Substitutions in a minibinder against lactate utilization protein C

The site on lactate utilization protein C from Bacterioplanes sanyensis poses a mixed chemical problem. A binder must cover nonpolar side chains, satisfy the backbone groups of a strand and its adjoining loops, and accommodate several arginines nearby. All structures and outcomes here are computed, so each change in binding is a prediction and not a measurement.

Target sequence: MSQARQNILARLRHGQAQQSEPQNLAARRRRTVSVDEFVSHLSAAQADVIHCTESDWATRLLQRWSADAGLLACGRSQEGLQLCQAAADQGTAVTLYDERMSKARVFEQLDAGFSVACAGLTATGSLVVSTGPNEPRLLSLAPALSIVLVRRSALLADFADYVEQRAEQPLPSNLLLISGPSKTADIQQTLAYGAHGPKQLWVLLINDDVVSA

Starting binder, 67 residues: MKEKFAFTEEQIEALMKEAAEFGIIEIVKVKSKDGELYWRVNIPGFPSDEYILINKYGEIIIEEKKE

Modelled complex:
Amino acid sequence: MSQARQNILARLRHGQAQQSEPQNLAARRRRTVSVDEFVSHLSAAQADVIHCTESDWATRLLQRWSADAGLLACGRSQEGLQLCQAAADQGTAVTLYDERMSKARVFEQLDAGFSVACAGLTATGSLVVSTGPNEPRLLSLAPALSIVLVRRSALLADFADYVEQRAEQPLPSNLLLISGPSKTADIQQTLAYGAHGPKQLWVLLINDDVVSA
Amino acid sequence: MKEKFAFTEEQIEALMKEAAEFGIIEIVKVKSKDGELYWRVNIPGFPSDEYILINKYGEIIIEEKKE
Repeated sequence: MSQARQNILARLRHGQAQQSEPQNLAARRRRTVSVDEFVSHLSAAQADVIHCTESDWATRLLQRWSADAGLLACGRSQEGLQLCQAAADQGTAVTLYDERMSKARVFEQLDAGFSVACAGLTATGSLVVSTGPNEPRLLSLAPALSIVLVRRSALLADFADYVEQRAEQPLPSNLLLISGPSKTADIQQTLAYGAHGPKQLWVLLINDDVVSA
Repeated sequence: MKEKFAFTEEQIEALMKEAAEFGIIEIVKVKSKDGELYWRVNIPGFPSDEYILINKYGEIIIEEKKE
């Protein structure tokens, strides 16, 4: 087991040992949702935060993306389908992820992946992506550029708030907690399939005017 | 019928600290053949057999290697 893995284990075991009884997360001291903290943390982690609206986010993405030319893929989320339509209208190459794509195509041919976060955690500058058939895991992990959309209405203070918010919903099968570009890509060969995570992160922060709880 | 993340507040802080340190962490719901729920925590870029399992009570499980 690597030293980094052992350090993670030690931290998690320390947290377990500090609790004598099961904790009620709902009774904890709550943090405030802060958009400024969210942006500050992501910027400090070397992510690029792009402020958008519901009406302009796809155009803003495509204007920035077309300067980099390459293959951009998205899932079949509502936003992914909107992006594909906007790209077709502008003649920009964006494709829908197909689970039949080979690993070689995903890891070697896709230059960017577009994903939608179901929450943002402002205290840590983190995005929560619940992956599944319409939000493919590999789009967040395999291309060198990860583009993640999150709405201001989906911002929460921390992960405990996310867990509490979902108390009445089925547990997700797979979550990515994304706080910046992958730091392990510098250490490992980036051509190893399934191993590296993205080197760049763009965050589309949508000001949707919905009141945050 | 309802399942919850059984993470302690300190475990949540540790997970978020690791996400900040490595950029990304992954939490996967895994069910054993007996139907028991586990959470598998891993870091993209690490070997796929280097992960941490946490049971539905928040306990870290040390399992014998099976390769």

Initially, the binder's first strand pairs with target Leu175 and Leu177, while its helix lies against target Ile8, Arg11, Leu12 and Phe159. Each variant is made from, and compared with, the working design, meaning the best so far. Substitutions always refer to the binder.

(1) F7Y makes the design less likely to bind, by the model. Phe7, in the binder's N-terminal loop, rests against target Phe159, whereas the tyrosine only grazes target Gln23 and Leu25. Binder Phe5 also leaves target Val163 and Pro172. The added hydroxyl may be poorly suited to this nonpolar patch. The starting sequence remains the working design.

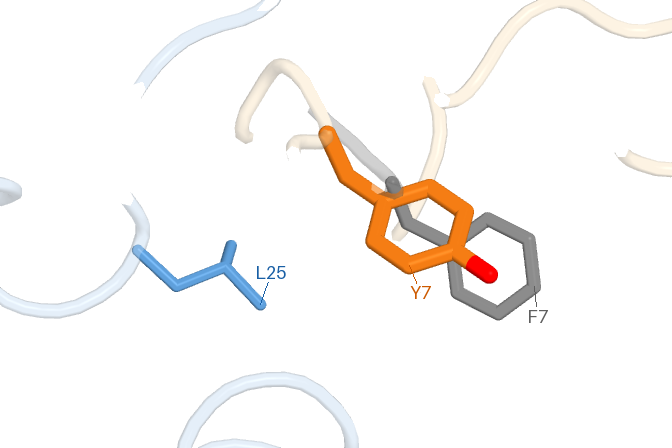
F7Y near target Leu25, with the old binder laid onto the new pose; the old side chain is gray, the new one orange and the target blue. Each close-up shows one of several predicted models, with close polar atoms joined by dashes; some don't hold up in repeat predictions, and the text doesn't count them.

(2) With A19S, the predicted likelihood of binding is about the same. The alanine in the binder's helix scarcely reaches target Leu177 and Ser179, while serine contacts the former and hydrogen-bonds to the latter. That bond may only repay the cost of taking a hydroxyl out of water. Ala19 stays.

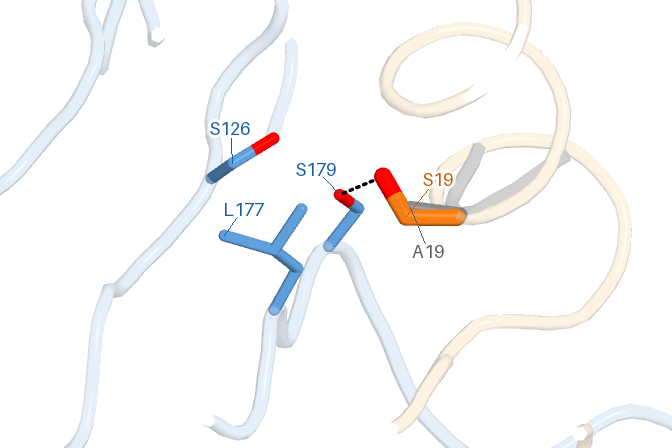
A19S with target Ser126, Leu177 and Ser179.

(3) W39Y leaves the model's assessment essentially unchanged. Either ring, projecting from the binder's second strand, meets target Leu171, which suggests that the smaller aromatic suffices there. Elsewhere, binder Phe22 gains target Thr184 and binder Phe7 loses target Phe159. Trp39 is retained.

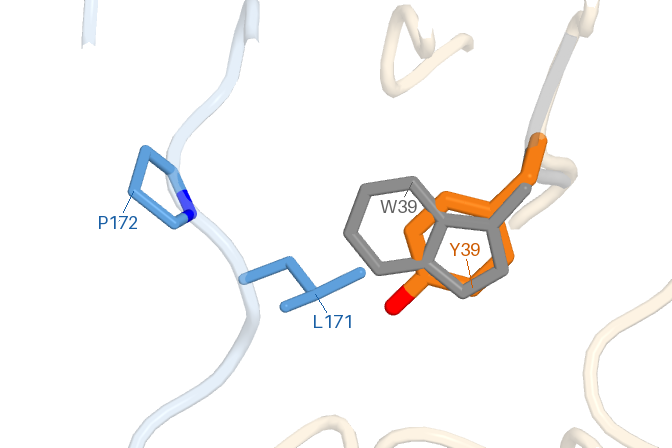
W39Y beside target Leu171 and Pro172.

(4) F5Y+A14P is less likely to bind, by the model, and is dropped. Binder Phe5 lies in a nonpolar cluster of target Val163, Leu171, Pro172 and Leu175, of which tyrosine keeps only Val163. Pro14 contacts target Arg11 as the alanine does, but proline lacks the backbone NH that a helix uses for hydrogen bonding. Lost packing, helix strain or both could be responsible.

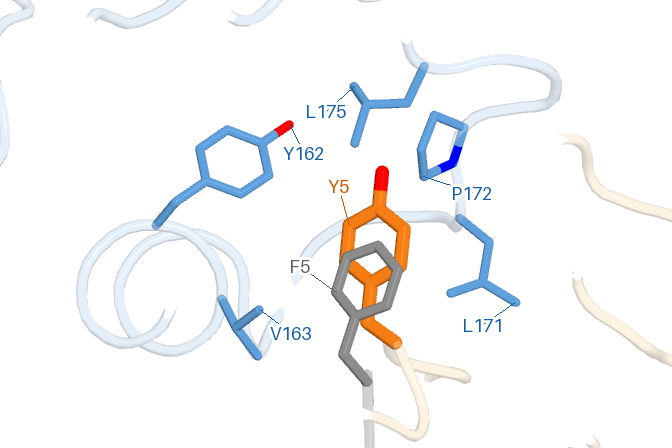
F5Y with target Tyr162, Val163, Leu171, Pro172 and Leu175.

(5) For F46R, the model finds binding about as likely as before. The phenylalanine, in a binder loop, touches target Ala4 and Thr184, and arginine keeps only Ala4. Binder Phe22 picks up Thr184, and the backbone of binder Ala20 gains a hydrogen bond to target Lys183, perhaps offsetting the loss. The arginine is not adopted.

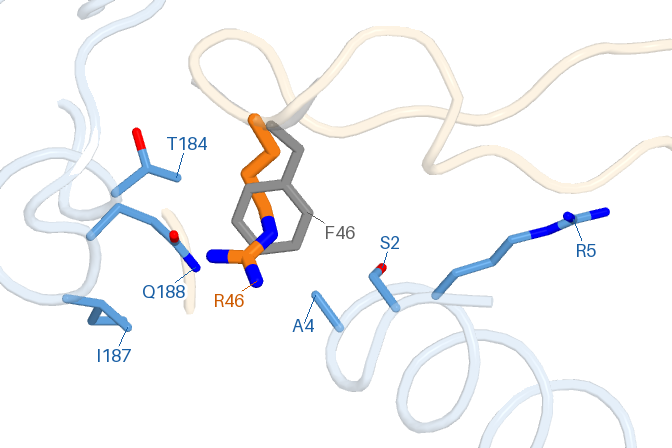
F46R near target Ser2, Ala4, Arg5 and Thr184.

(6) G23T lowers the modelled likelihood of binding. Gly23, just before the binder's first strand, forms backbone hydrogen bonds with target Ser179 and Gly180. Threonine keeps the Ser179 bond, touches target Gly180 and Lys183, and bonds to the backbone of target Pro181. However, the backbone bonds to Gly180 and from binder Phe22 to Lys183 disappear. A side chain here appears to disturb the close approach of the two main chains, and glycine is kept.

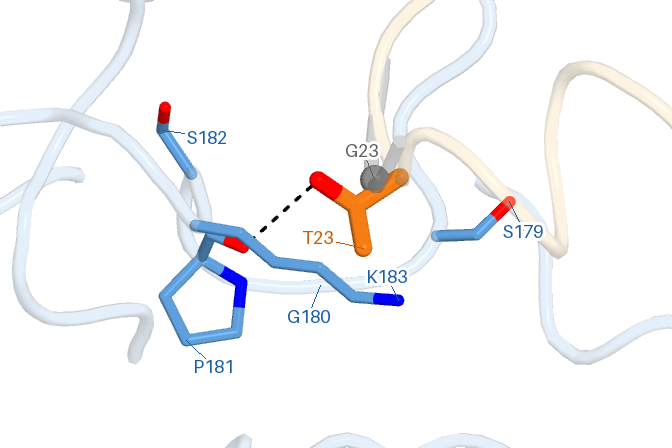
G23T against the target segment from Ser179 to Lys183.

(7) E21Q+I27Q is far less likely to bind, by the model, and is discarded. At helix position 21, both residues make only marginal contact with target Arg11 and Lys183. On the binder's first strand, Gln27 preserves the backbone bond to target Leu175 but loses the isoleucine's packing against target Phe159 and Leu177. A polar amide in this hydrophobic spot is the likelier cause, although removing a negative charge near basic residues may contribute.

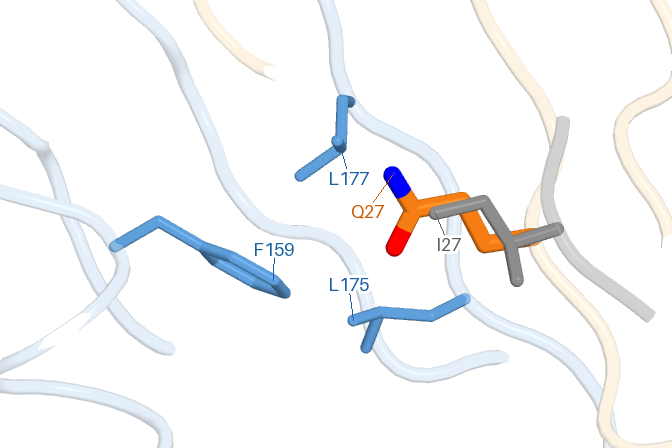
I27Q with target Phe159, Leu175 and Leu177.

(8) Under G23L+E59D, the model rates binding as less likely. Leu23 touches target Ala45, Ser179, Gly180, Pro181 and Lys183, yet, like threonine, gives up the backbone bond to Gly180. Position 59, on the binder's fourth strand, loses only a faint contact with target Gln16. The pair is not separated, but the shared loss suggests that added packing cannot replace glycine's backbone fit. Neither substitution is kept.

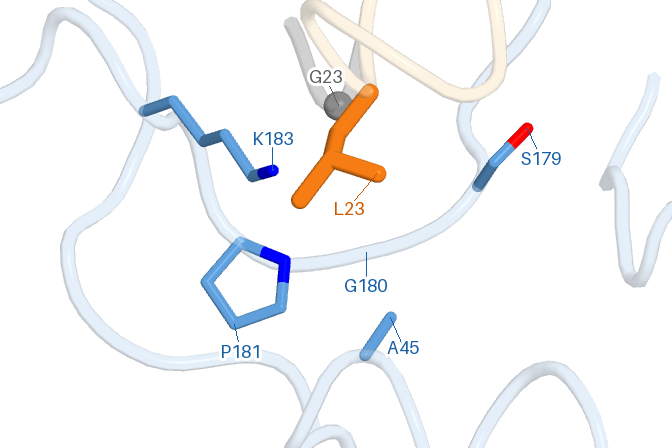
G23L with target Ala45, Ser179, Gly180, Pro181 and Lys183.

(9) Q11Y+P47A yields a design far less likely to bind, by the model. Tyr11 in the binder's helix meets target Leu12, as the glutamine does, and loop position 47 has no stable target contact with either residue. Binder Phe5 loses target Val163 and Pro172, but the contacts do not account for so large a decline. The working design is unchanged.

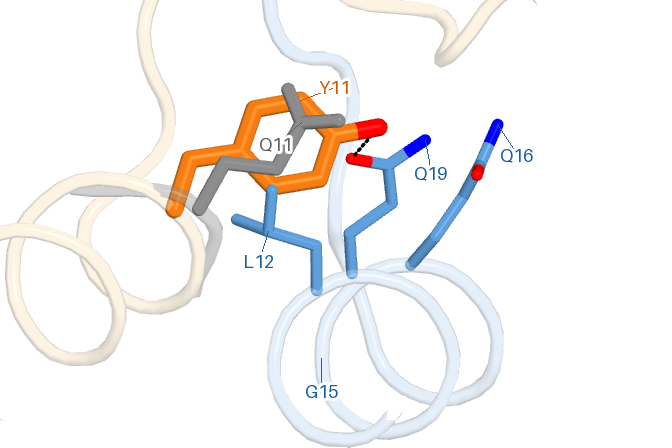
Q11Y near target Leu12, Gly15, Gln16 and Gln19.

(10) E9D makes no appreciable difference to predicted binding. Glu9, at the start of the binder's helix, lies against target Arg28, while the shorter aspartate loses that contact and only brushes target Gln19 and Ala160. The Arg28 contact therefore seems to contribute little. Glu9 stays.

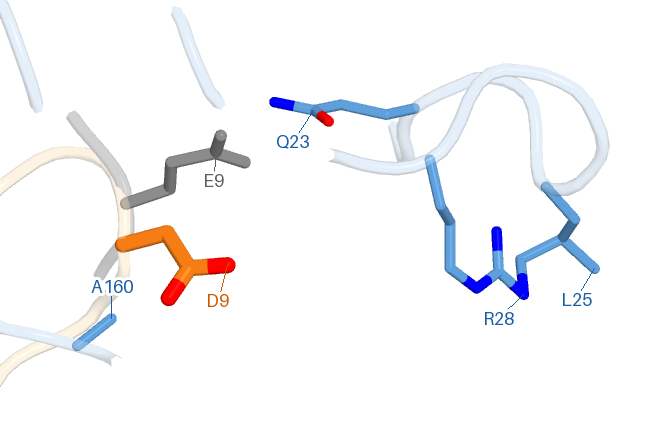
E9D with target Gln23, Leu25, Arg28 and Ala160.

(11) The I54V variant is about as likely to bind as the working design, by the model. Ile54, on the binder's third strand, is only just within reach of target Leu12, and valine makes no lasting contact. Removing a carbon from such a peripheral position evidently costs little. The substitution is not carried forward.

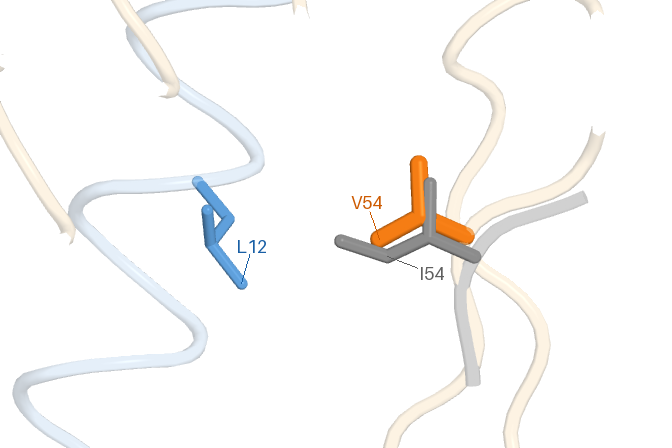
I54V near target Leu12.

(12) I27L+F46Y is more likely to bind, by the model, and becomes the working design. Leu27 retains the backbone bond to target Leu175 and the contact with target Phe159, though not that with Leu177. Unlike glutamine, it keeps this strand position hydrophobic. Tyr46 preserves the ring's contacts with target Ala4 and Thr184 and adds a hydrogen bond to target Ser2, which binder Glu50 gives up. Binder Ile62 also shifts from target Arg13 to Leu9. Either substitution, or both, may supply the gain.

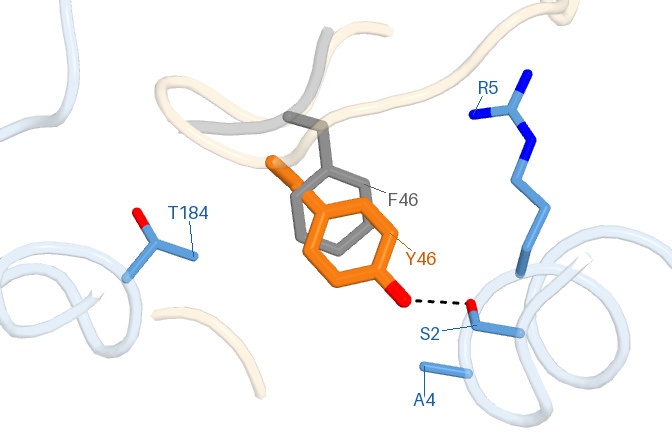
F46Y with target Ser2, Ala4, Arg5 and Thr184.

(13) With E9Q+E18L added, the modelled chance of binding holds roughly level. Gln9 keeps target Arg28, adds contacts with target Gln23 and Leu25, and hydrogen-bonds to the backbones of target Gln23 and Asn24. Further along the helix, Leu18 forfeits the glutamate's salt bridge to target Arg11 and its contact with target Ile8. The gains and losses may cancel, and both glutamates are retained.

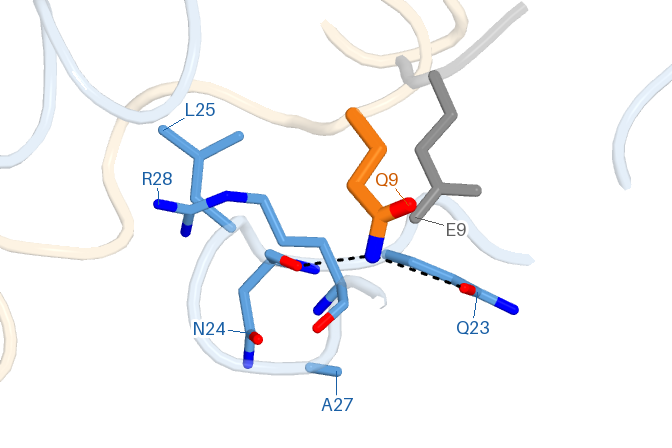
E9Q with target Gln23, Asn24, Leu25 and Arg28.

(14) K2T+E3G leaves the design neither more nor less likely to bind, by the model. At the binder's N-terminus, threonine loses the lysine's slight contact with target Glu168. Glycine gives up the glutamate's contact with target Leu171 and merely skims target Ala167. These original side chains appear dispensable, but with no gain the pair is set aside.

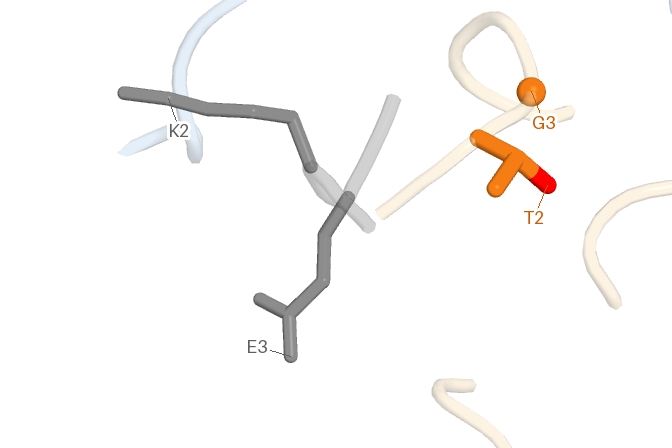
K2T+E3G, with the old binder laid onto the new pose and no target residue close enough to be drawn.

(15) K29D raises the likelihood of binding, by the model, and joins the working design. Lys29, on the binder's first strand, hydrogen-bonds to the backbones of target Leu171 and Ser173, whereas aspartate only lightly touches target Pro172 and Ser173. These local losses do not explain the improvement. The binder's N-terminal loop also rearranges: Phe5 leaves target Val163 and Leu171, Phe7 gains target Val163 and Pro172, and Thr8 reaches target Pro22. The benefit may thus come indirectly, through a different seating of the binder.

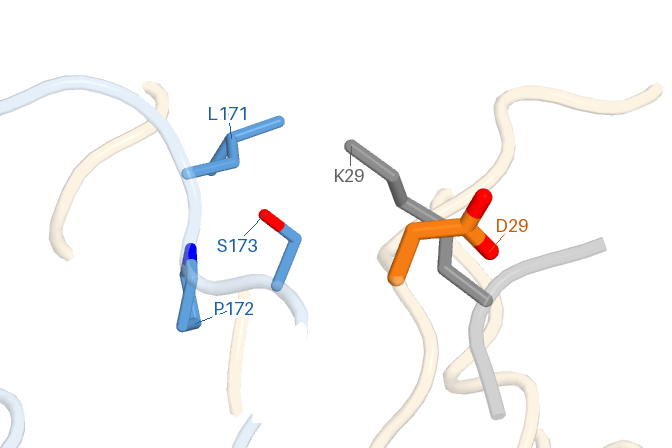
K29D beside target Leu171, Pro172 and Ser173.

(16) After E3Y, the model judges the design far less likely to bind. Glu3 now makes only slight contact with target Leu171, and tyrosine does little more, grazing that residue and target Pro170. Further along the binder, Phe7 loses target Pro172, Thr8 loses target Pro22, and Glu9 loses its backbone bond to target Gln23. Since glycine is tolerated here in the earlier pair, the bulky ring may be upsetting the loop's placement. Glu3 is kept.

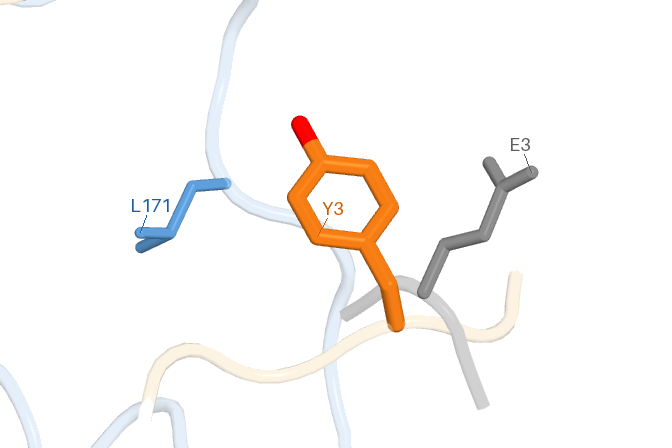
E3Y near target Leu171, with the old binder laid onto the new pose.

(17) K17S+E59D has little effect on the predicted likelihood of binding and is not adopted. Serine in the binder's helix loses the lysine's contact with target Gly15, and Asp59 again withdraws from target Gln16. Both positions appear peripheral. Tolerance of Asp59 here also supports the inference that Leu23 causes the decline in variant 8.

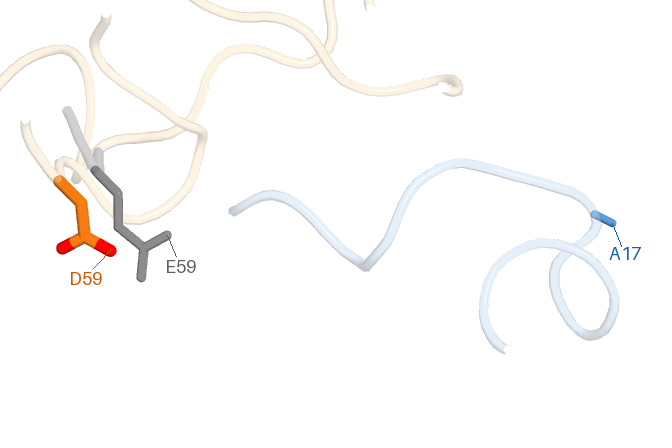
E59D near target Ala17.

The best design overall carries I27L+K29D+F46Y. By the model, it is far more likely to bind than the starting design, and its interface is predicted with confidence.

Final sequence: MKEKFAFTEEQIEALMKEAAEFGIIELVDVKSKDGELYWRVNIPGYPSDEYILINKYGEIIIEEKKE

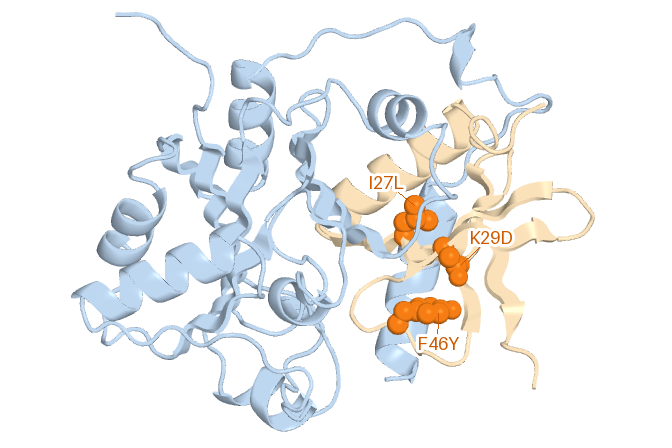
The whole final complex, with the target pale blue, the binder pale orange and the side chains that differ from the start as orange spheres.

The predictions favor a binder that pairs closely with the target's strand and surrounds that pairing with nonpolar side chains. In the final model, binder Gly23, Ile25, Leu27 and Val28 make backbone hydrogen bonds along the target from Asn174 to Gly180. Position 23 is best left as glycine. Position 27 suits an aliphatic residue, whose side chain now meets target Pro172 and Leu175, and aspartate is preferred to lysine at 29.

On one flank, binder Phe7 covers target Val163 and Pro172, while Ile12, Leu15, Met16 and Trp39 gather around target Phe159. On the other, binder Phe22, Ile43 and Tyr46 cover target Ile8 and its neighbours. Tyr46 no longer bonds to target Ser2, so that bond is not a demonstrated requirement. Binder Glu21, Glu26 and Glu50 form salt bridges with target Arg11, Arg137 and Arg5, respectively, although none is tested alone.

The predictions argue against tyrosine at binder positions 3 and 7, a side chain at 23 and, less directly, a polar residue at 27. They also disfavor F5Y+A14P and Q11Y+P47A as pairs. Added contacts seem to help little when they come at the expense of backbone pairing or hydrophobic cover.